# Designing a minibinder against a Deltaproteobacteria amidohydrolase

The target is an amidohydrolase from a Deltaproteobacteria bacterium.

Target sequence: MTDARLPVIDADGHVTEPPTVWAEYVEEAYRGRAPRPALDEHGHPCQVVGDQIAMRDALLLTLGPERRFSGYTPRAGGFDPEARLVDLDSEGIDIAVLYPSVGLYFSDTDDVGLQAALCRGYNRWLADYCRAAPARLIGVAMLPLLDVEESVRELEHAVNRLGFRAAFARPNPYGGRPIHHPVYDPLWNCAETLGVPVAVHEGLSDTMPTLGRDRFENAAMRHVLSHPFEQMAACAGFVLAGVLERHPRLRVVFLESGCGWLPYWLERMDEHFETWGALMPLVRRPPSEYFRRQCMVSMDPGEAIVEAVVRHAGEDLLVWASDYPHPDATFPGAVTKTLGVLEAVPASVRRKILAENAARLYGLDLAAASAGARRARD

Starting binder sequence: SRLSPESRKEVRELIRQAVEAMNSPHPSPSEIQAWFELWEILMFLYVALDGNDDISEEELEEIREARS

The two are predicted to dock like this:
Amino acid sequence: MTDARLPVIDADGHVTEPPTVWAEYVEEAYRGRAPRPALDEHGHPCQVVGDQIAMRDALLLTLGPERRFSGYTPRAGGFDPEARLVDLDSEGIDIAVLYPSVGLYFSDTDDVGLQAALCRGYNRWLADYCRAAPARLIGVAMLPLLDVEESVRELEHAVNRLGFRAAFARPNPYGGRPIHHPVYDPLWNCAETLGVPVAVHEGLSDTMPTLGRDRFENAAMRHVLSHPFEQMAACAGFVLAGVLERHPRLRVVFLESGCGWLPYWLERMDEHFETWGALMPLVRRPPSEYFRRQCMVSMDPGEAIVEAVVRHAGEDLLVWASDYPHPDATFPGAVTKTLGVLEAVPASVRRKILAENAARLYGLDLAAASAGARRARD
Amino acid sequence: SRLSPESRKEVRELIRQAVEAMNSPHPSPSEIQAWFELWEILMFLYVALDGNDDISEEELEEIREARS
């Protein structure tokens, strides 16, 4: 029963896209419209995509807790895969599944062709980044959801040619369409056929509708609300709008929103199905059955509520995520902090949360990753 | 304490210069870390301009040196 080494998969790590991604990987016609820093009409820093300000108020969230000149610089592992492998080894992380940072800002641009070009460029850059250790650095496909046909083509390419293991989507409406809109059915069929999950991941931007924006002007307060509320809304959309009924082998993971909402949300949806299921004809079974069959949610490193989530929702629904290298992530010490809160659950459950659930979700080979990590250290 | 009117003008000009530097020329692979350090400098200057934390004259001088 003794486990000599606990395997660890980071189910939601980030790259920090340098400007060379756009300059070298994006088609020349679109390079001048790629994500870039600028000044707004008041001389304040902003991020621009195409002709739109994609982000201005949330830029302050890029500062670390010290907020001093010497207190924060993005870790090189966000853009240099060799530096990332060093950081992964120092943390005891065997595999990292990789998501965008800048890519969060262009998910709903005013230019459908620009969105598609940026996604193609990002995916090809990320594939090169992951080539440094293909068993340990796992890509997730950015998709141009304003154009579903192009999203299907890009997902097929990313999985079959680039070796990517998931499809990325924001939970927010794209062009006014909620993520559960039937226009996306061809994409869900594609993901289901390819055997990769849809990974739903929030971020702040000025271009996408965000729950909380109508009530709070403060970006930090909006960040508190947006991540769990958008993910809870997307979860309800996948279940209650019949997406998971129509796509019974589709897998979905909800990232960077904590796990504490899950037992509450499952119980609430089940109660409403019991009381008013006749008004939800697209749902054929209790909502929690769809979630347990097809969905997972990530826990944050210090999320102490995890014991209650396991007790009420089960041990097979949680993955672990570091959010490295974002300013609000824990580094170093993310795994150590997580093990602290996981003392409250059995060792077999700790192994599921830290590795086995994510390996099943993404279709990953832990044995190959462990062998590669040992060679790198030697 | 708050920045003087003269220091506020200098901070605005440093912000403009940082944004300009980040947009041209594109960094080589070996210059990417320095490009992100400009981002950090830009954000510290922005916080100083908005007045929640004062930047010391010593810190401002460090930023001037890093820019060059």

All structures and binding effects described here are computational predictions for the interface, not measurements.

## The binder's second helix

What does Phe36Tyr/Tyr46His do to the starting binder? Its Phe36 lies against target Thr16, Pro18, Pro74 and Phe79, and its Tyr46 against target His44, Pro45 and Leu60.

Prediction: Binding is expected to weaken, and the mutant cannot be placed reliably on the target. Both swaps add polarity at largely nonpolar patches, but either could be responsible. The starting binder remains the parent sequence, the best design so far, on which the next mutant is built.

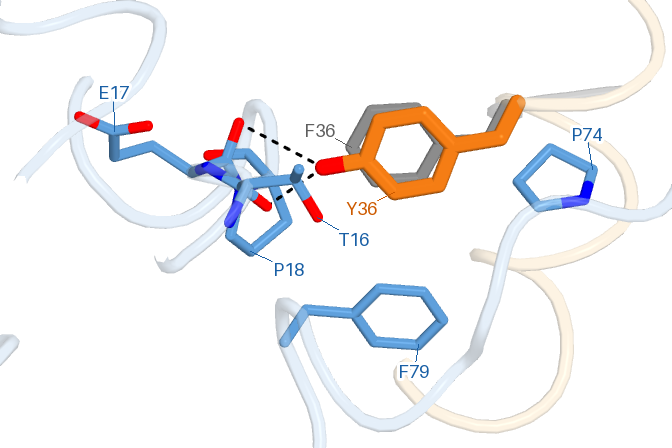
Phe36Tyr near target Thr16, Pro18, Pro74 and Phe79, with the old side chain gray, the new one orange and target residues blue. The close-ups each come from a single predicted structure, whose polar contacts are dashed; the text counts only contacts that most of the models share.

How does Ile41Pro fare, where the binder's isoleucine touches target Phe69?

Prediction: The calculation disfavors it. Proline still meets Phe69, and binder Glu40 gains hydrogen bonds to target Ser70, but contacts with target Pro18, Ala23 and Arg67 are lost. Proline lacks a backbone NH and probably distorts the helix.

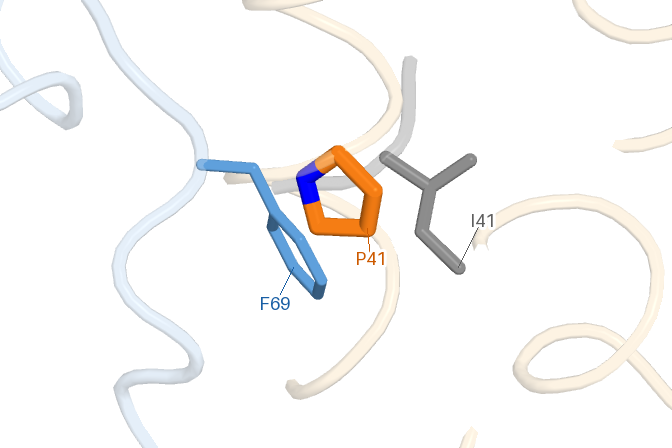
Ile41Pro beside target Phe69, with the old binder laid onto the new pose.

What about Phe36Arg/Glu40Met? Binder Phe36 occupies the patch around target Pro18 and Phe79, while Glu40 hydrogen-bonds to target Thr73 and the Tyr72 backbone.

Prediction: The pair is expected to reduce affinity. Arg36 hydrogen-bonds to target Thr16 and the Arg75 backbone but leaves Pro18. Met40 touches target Thr62, Tyr72 and Pro74 without glutamate's hydrogen bonds. Losing either the aromatic ring or those bonds could explain the result.

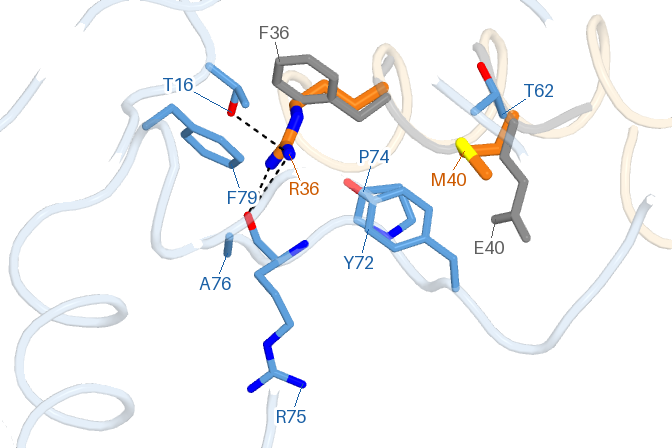
Phe36Arg/Glu40Met among target Thr16, Thr62, Tyr72, Pro74, Arg75 and Phe79.

## Around target Leu63, Arg67 and Arg68

Binder Asp53, in a loop, forms a salt bridge with target Arg67. What follows from Asp53Arg?

Prediction: Predicted binding is essentially unchanged, and the parent sequence stays. Arg53 only grazes target Arg67 and Arg68, and the bridge from binder Glu59 to Arg68 also disappears. These ion pairs apparently contribute little.

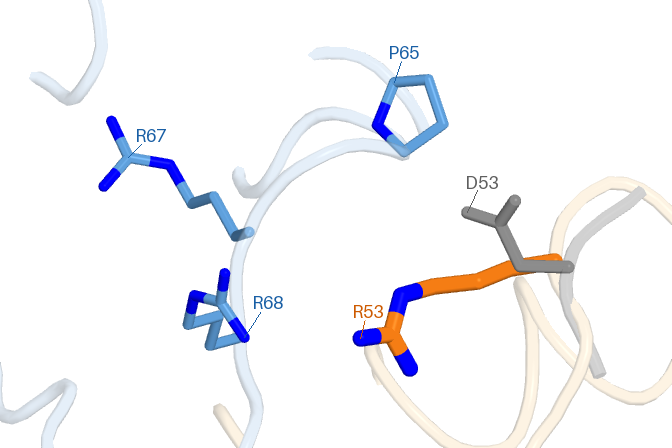
Asp53Arg near target Pro65, Arg67 and Arg68.

Does Glu59Arg matter, given that third-helix salt bridge to target Arg68?

Prediction: Affinity is expected to stay about level, so the swap is not kept. Arg59 brings like charge near Arg68 but also rests against target Phe69, which may offset the repulsion.

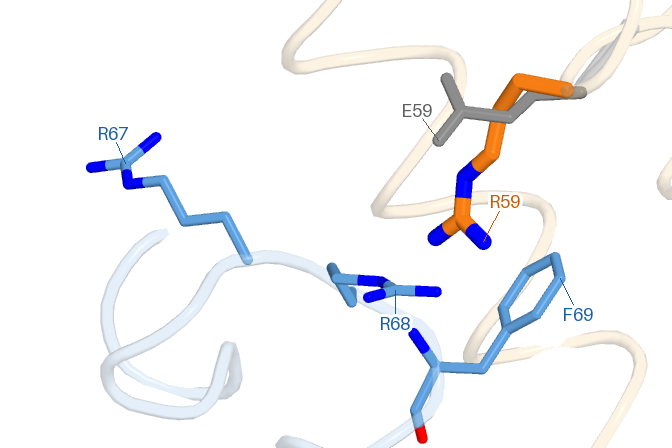
Glu59Arg near target Arg67, Arg68 and Phe69.

What happens with Val47Ala, a second-helix swap where the binder's valine contacts target Leu63?

Prediction: It is predicted to boost binding, and this mutant becomes the parent sequence. Ala47 only brushes target Leu60 and Arg67, while binder Met43 gains contact with target Pro45. A smaller side chain may let the helix settle better, and alanine also suits helices more than valine does.

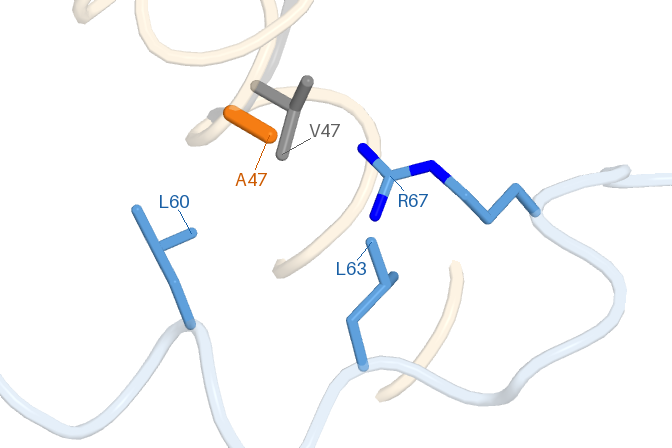
Val47Ala near target Leu60, Leu63 and Arg67.

## Near target Pro18 and Pro37

Asn23, in the binder's first helix, hydrogen-bonds to the backbone of target Pro37. How does Asn23Tyr compare?

Prediction: Predicted binding is sharply reduced, and no trustworthy bound arrangement emerges. The bulky ring probably cannot reproduce the short amide's hydrogen bond, though without a reliable structure this is tentative.

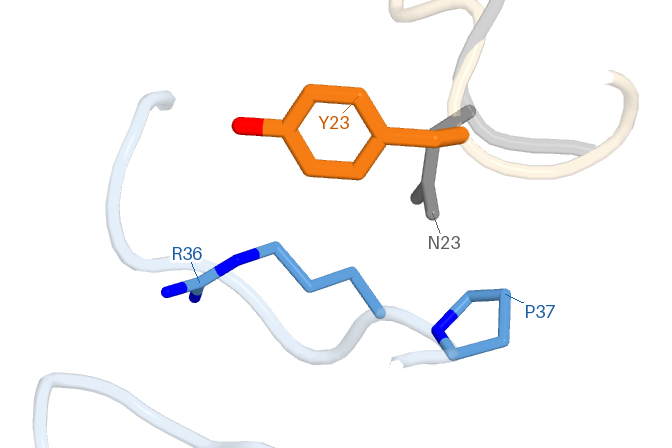
Asn23Tyr beside target Arg36 and Pro37.

What is the effect of Ile32Gln/Glu62Tyr? Binder Ile32 sits against target Pro18 and Phe79, and Glu62 against target Phe69.

Prediction: The calculation strongly disfavors this mutant. Gln32 keeps those neighbors, while Tyr62 finds no lasting partner on the target. A polar amide on a nonpolar patch is a plausible cost, but so is the lost Phe69 contact, and the swaps are not tested separately.

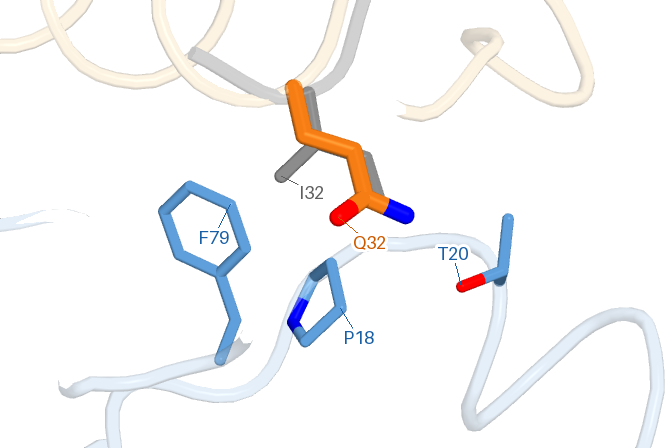
Ile32Gln near target Pro18, Thr20 and Phe79.

## Around target Pro45 and Leu60

How does Ala47Asp behave, where the binder's alanine lightly touches target Leu60 and Arg67?

Prediction: It is predicted to diminish binding. Asp47 forms a salt bridge with Arg67 and meets target Leu63, but binder Met43 loses target Pro45 and binder Phe44 loses Arg67. Like valine, aspartate may be too large here, and shielding its charge from water beside a leucine could add a penalty.

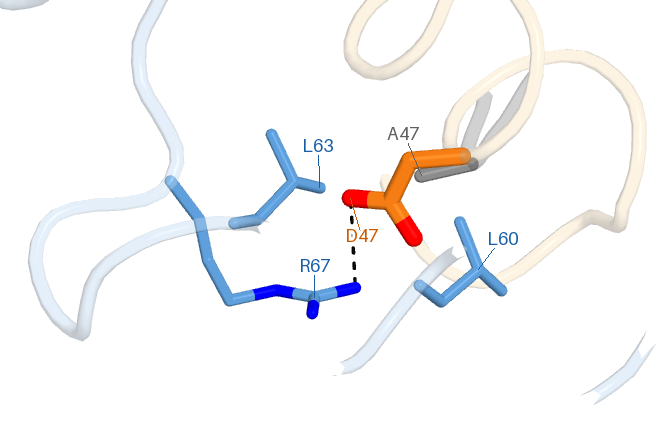
Ala47Asp near target Leu60, Leu63 and Arg67.

What comes of Tyr46Phe/Asp53Arg? Binder Tyr46 contacts target His44, Pro45 and Leu60, and Asp53 pairs with target Arg67.

Prediction: Expected affinity hardly moves, and neither swap is carried forward. Phe46 keeps tyrosine's partners, suggesting that the hydroxyl is dispensable, while Arg53 merely skims target Arg68.

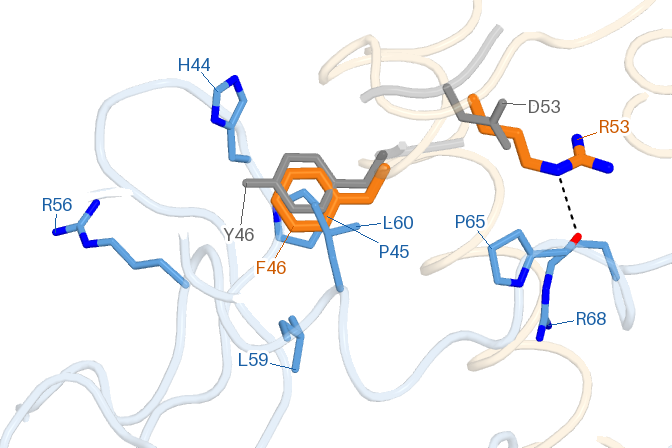
Tyr46Phe/Asp53Arg with target His44, Pro45, Leu60, Pro65 and Arg68.

Binder Leu42 rests against target Pro45. What does Leu42Tyr do?

Prediction: This swap is expected to reduce affinity. Tyr42 adds contact with target Pro37 and a hydrogen bond to the target's Cys46 backbone. However, binder Trp39, Met43 and Phe44 lose their contacts with target Leu59, Pro45 and Arg67, respectively. The larger ring may displace the helix.

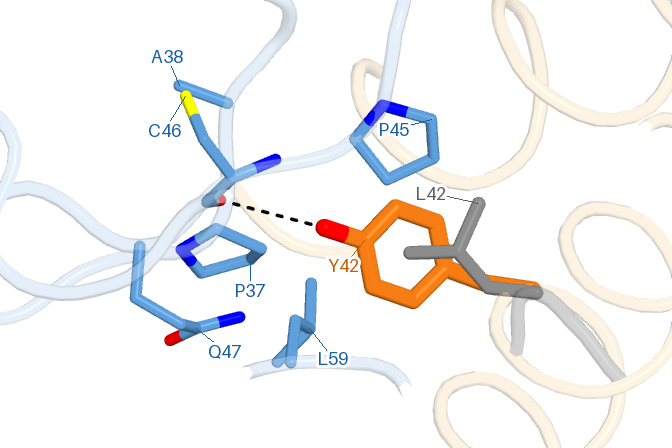
Leu42Tyr among target Pro37, Pro45, Cys46 and Leu59.

How does Tyr46Phe/Asp50Val perform? Binder Tyr46 lies by target His44, Pro45 and Leu60, whereas Asp50 has no consistent target contact.

Prediction: The calculation favors the pair, and both swaps enter the parent sequence. Val50 leans on target His44, and Phe46 adds target Asp57 to its neighbors. Extra nonpolar contact is a likely reason. The earlier neutral mutant containing Phe46 points toward Val50, but that swap is never tested alone.

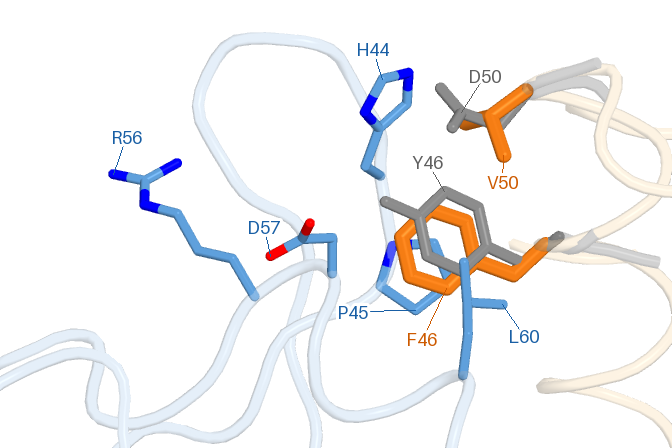
Tyr46Phe/Asp50Val near target His44, Pro45, Asp57 and Leu60.

## The binder's loops and first helix

What does Asp53Arg do in this parent sequence, where binder Asp53 has no stable hold on the target?

Prediction: Predicted binding is improved, and Arg53 is carried forward. It lies along target Leu63 and hydrogen-bonds to the target's Arg67 backbone. The same swap was neutral earlier, when it cost a salt bridge and made only glancing contacts. Its value seems to depend on the surrounding residues.

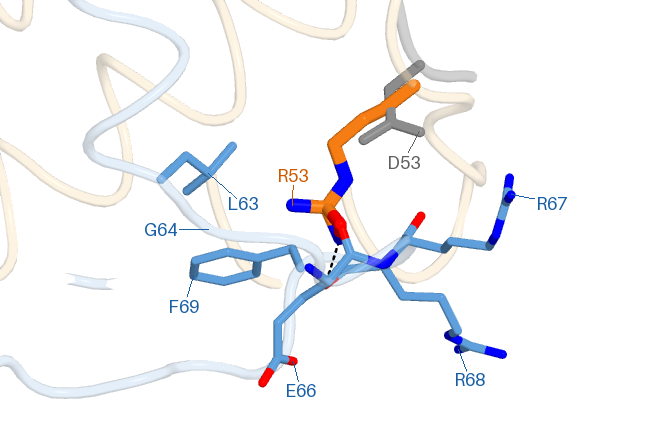
Asp53Arg near target Leu63, Glu66, Arg67 and Arg68.

Binder Arg12, in the first helix, hydrogen-bonds to the backbone of target His42. What about Arg12Tyr?

Prediction: No clear change in affinity is expected, so Arg12 stays. Tyr12 gives up the hydrogen bond and settles against target Gly43 and His44, apparently an even trade.

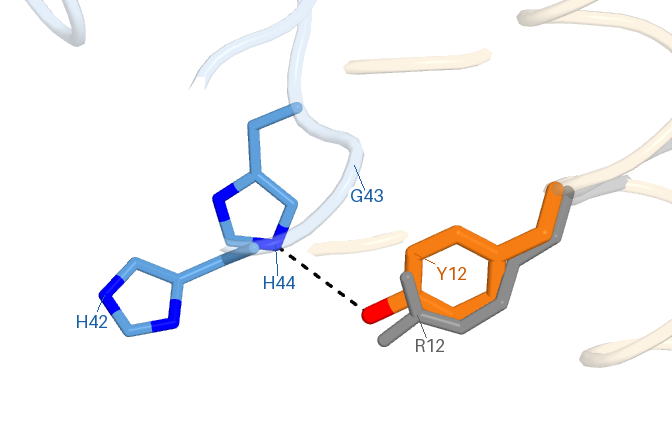
Arg12Tyr beside target His42, Gly43 and His44.

Does His26Trp make a difference, where the binder's loop histidine just grazes target Pro19?

Prediction: Computed binding is about the same, and the parent sequence stands. Trp26 reaches target Trp22 and Ala23, but binder Asn23 loses its close fit against target Pro37, perhaps canceling the gain.

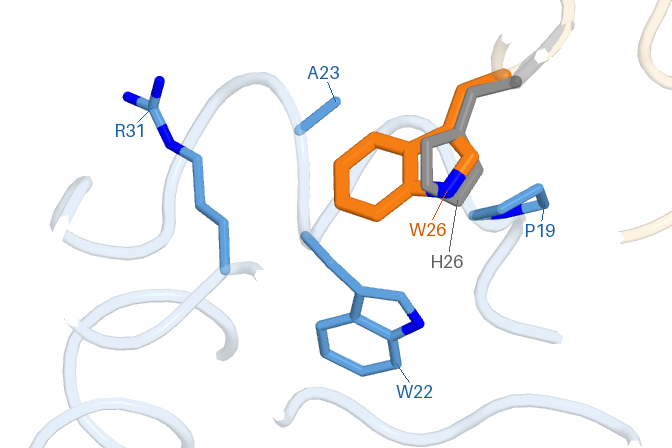
His26Trp near target Pro19, Trp22 and Ala23.

## The patch at target His44

What results from Phe46Gln, where the binder's ring touches target His44, Pro45, Asp57 and Leu60?

Prediction: The mutant is disfavored by the calculation. Gln46 retains His44, Pro45 and Leu60 but loses Asp57, while binder Met43 regains Pro45. A flexible, polar amide probably covers this patch less well than the ring of phenylalanine or tyrosine.

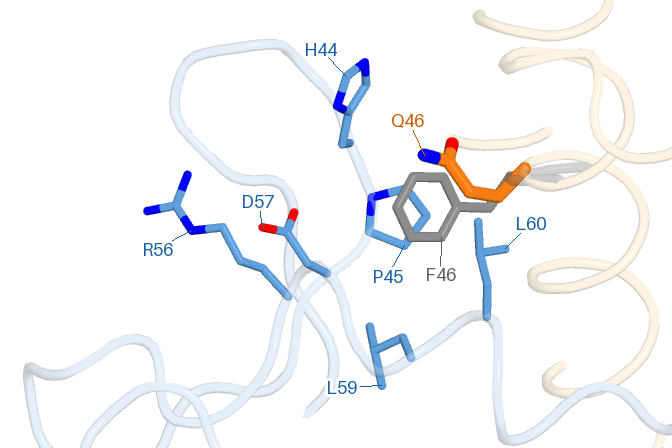
Phe46Gln among target His44, Pro45, Asp57 and Leu60.

## What this target wants from a binder

The best design carries Tyr46Phe/Val47Ala/Asp50Val/Asp53Arg. Its predicted binding is far better than the starting binder's, and its interface is modelled with confidence.

Best binder sequence: SRLSPESRKEVRELIRQAVEAMNSPHPSPSEIQAWFELWEILMFLFAALVGNRDISEEELEEIREARS

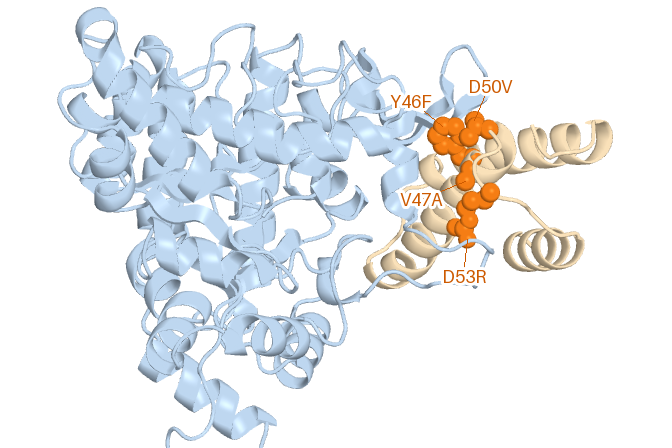
The final complex, with the target pale blue, the binder pale orange and side chains that differ from the start as orange spheres.

The predictions favor a largely nonpolar face on the binder's second helix. Ile32 and Phe36 cover target Pro18 and Phe79, Ile41 and Phe44 meet target Phe69, and Trp39 and Met43 meet target Leu59, although none of the last three is varied here. Around target His44 and Pro45, the preferred binder combination is a moderately sized Leu42, an aromatic ring at 46 and a nonpolar Val50. Position 47 does best with a small alanine.

The favored polar contacts reach the target's backbone: binder Asn23 to Pro37 and, with the other retained swaps in place, binder Arg53 to Arg67. Salt bridges to target Arg67 and Arg68 appear to add little, and binder positions 12, 26 and 59 tolerate the swaps tried.

The predictions argue against proline at binder position 41, tyrosine at 23 or 42, glutamine at 46 and aspartate at 47. More polar residues at 32 and 36 also look risky, though that evidence comes only from paired swaps. A new contact is not enough in itself, since several disfavored mutants gain one while losing others along the helix.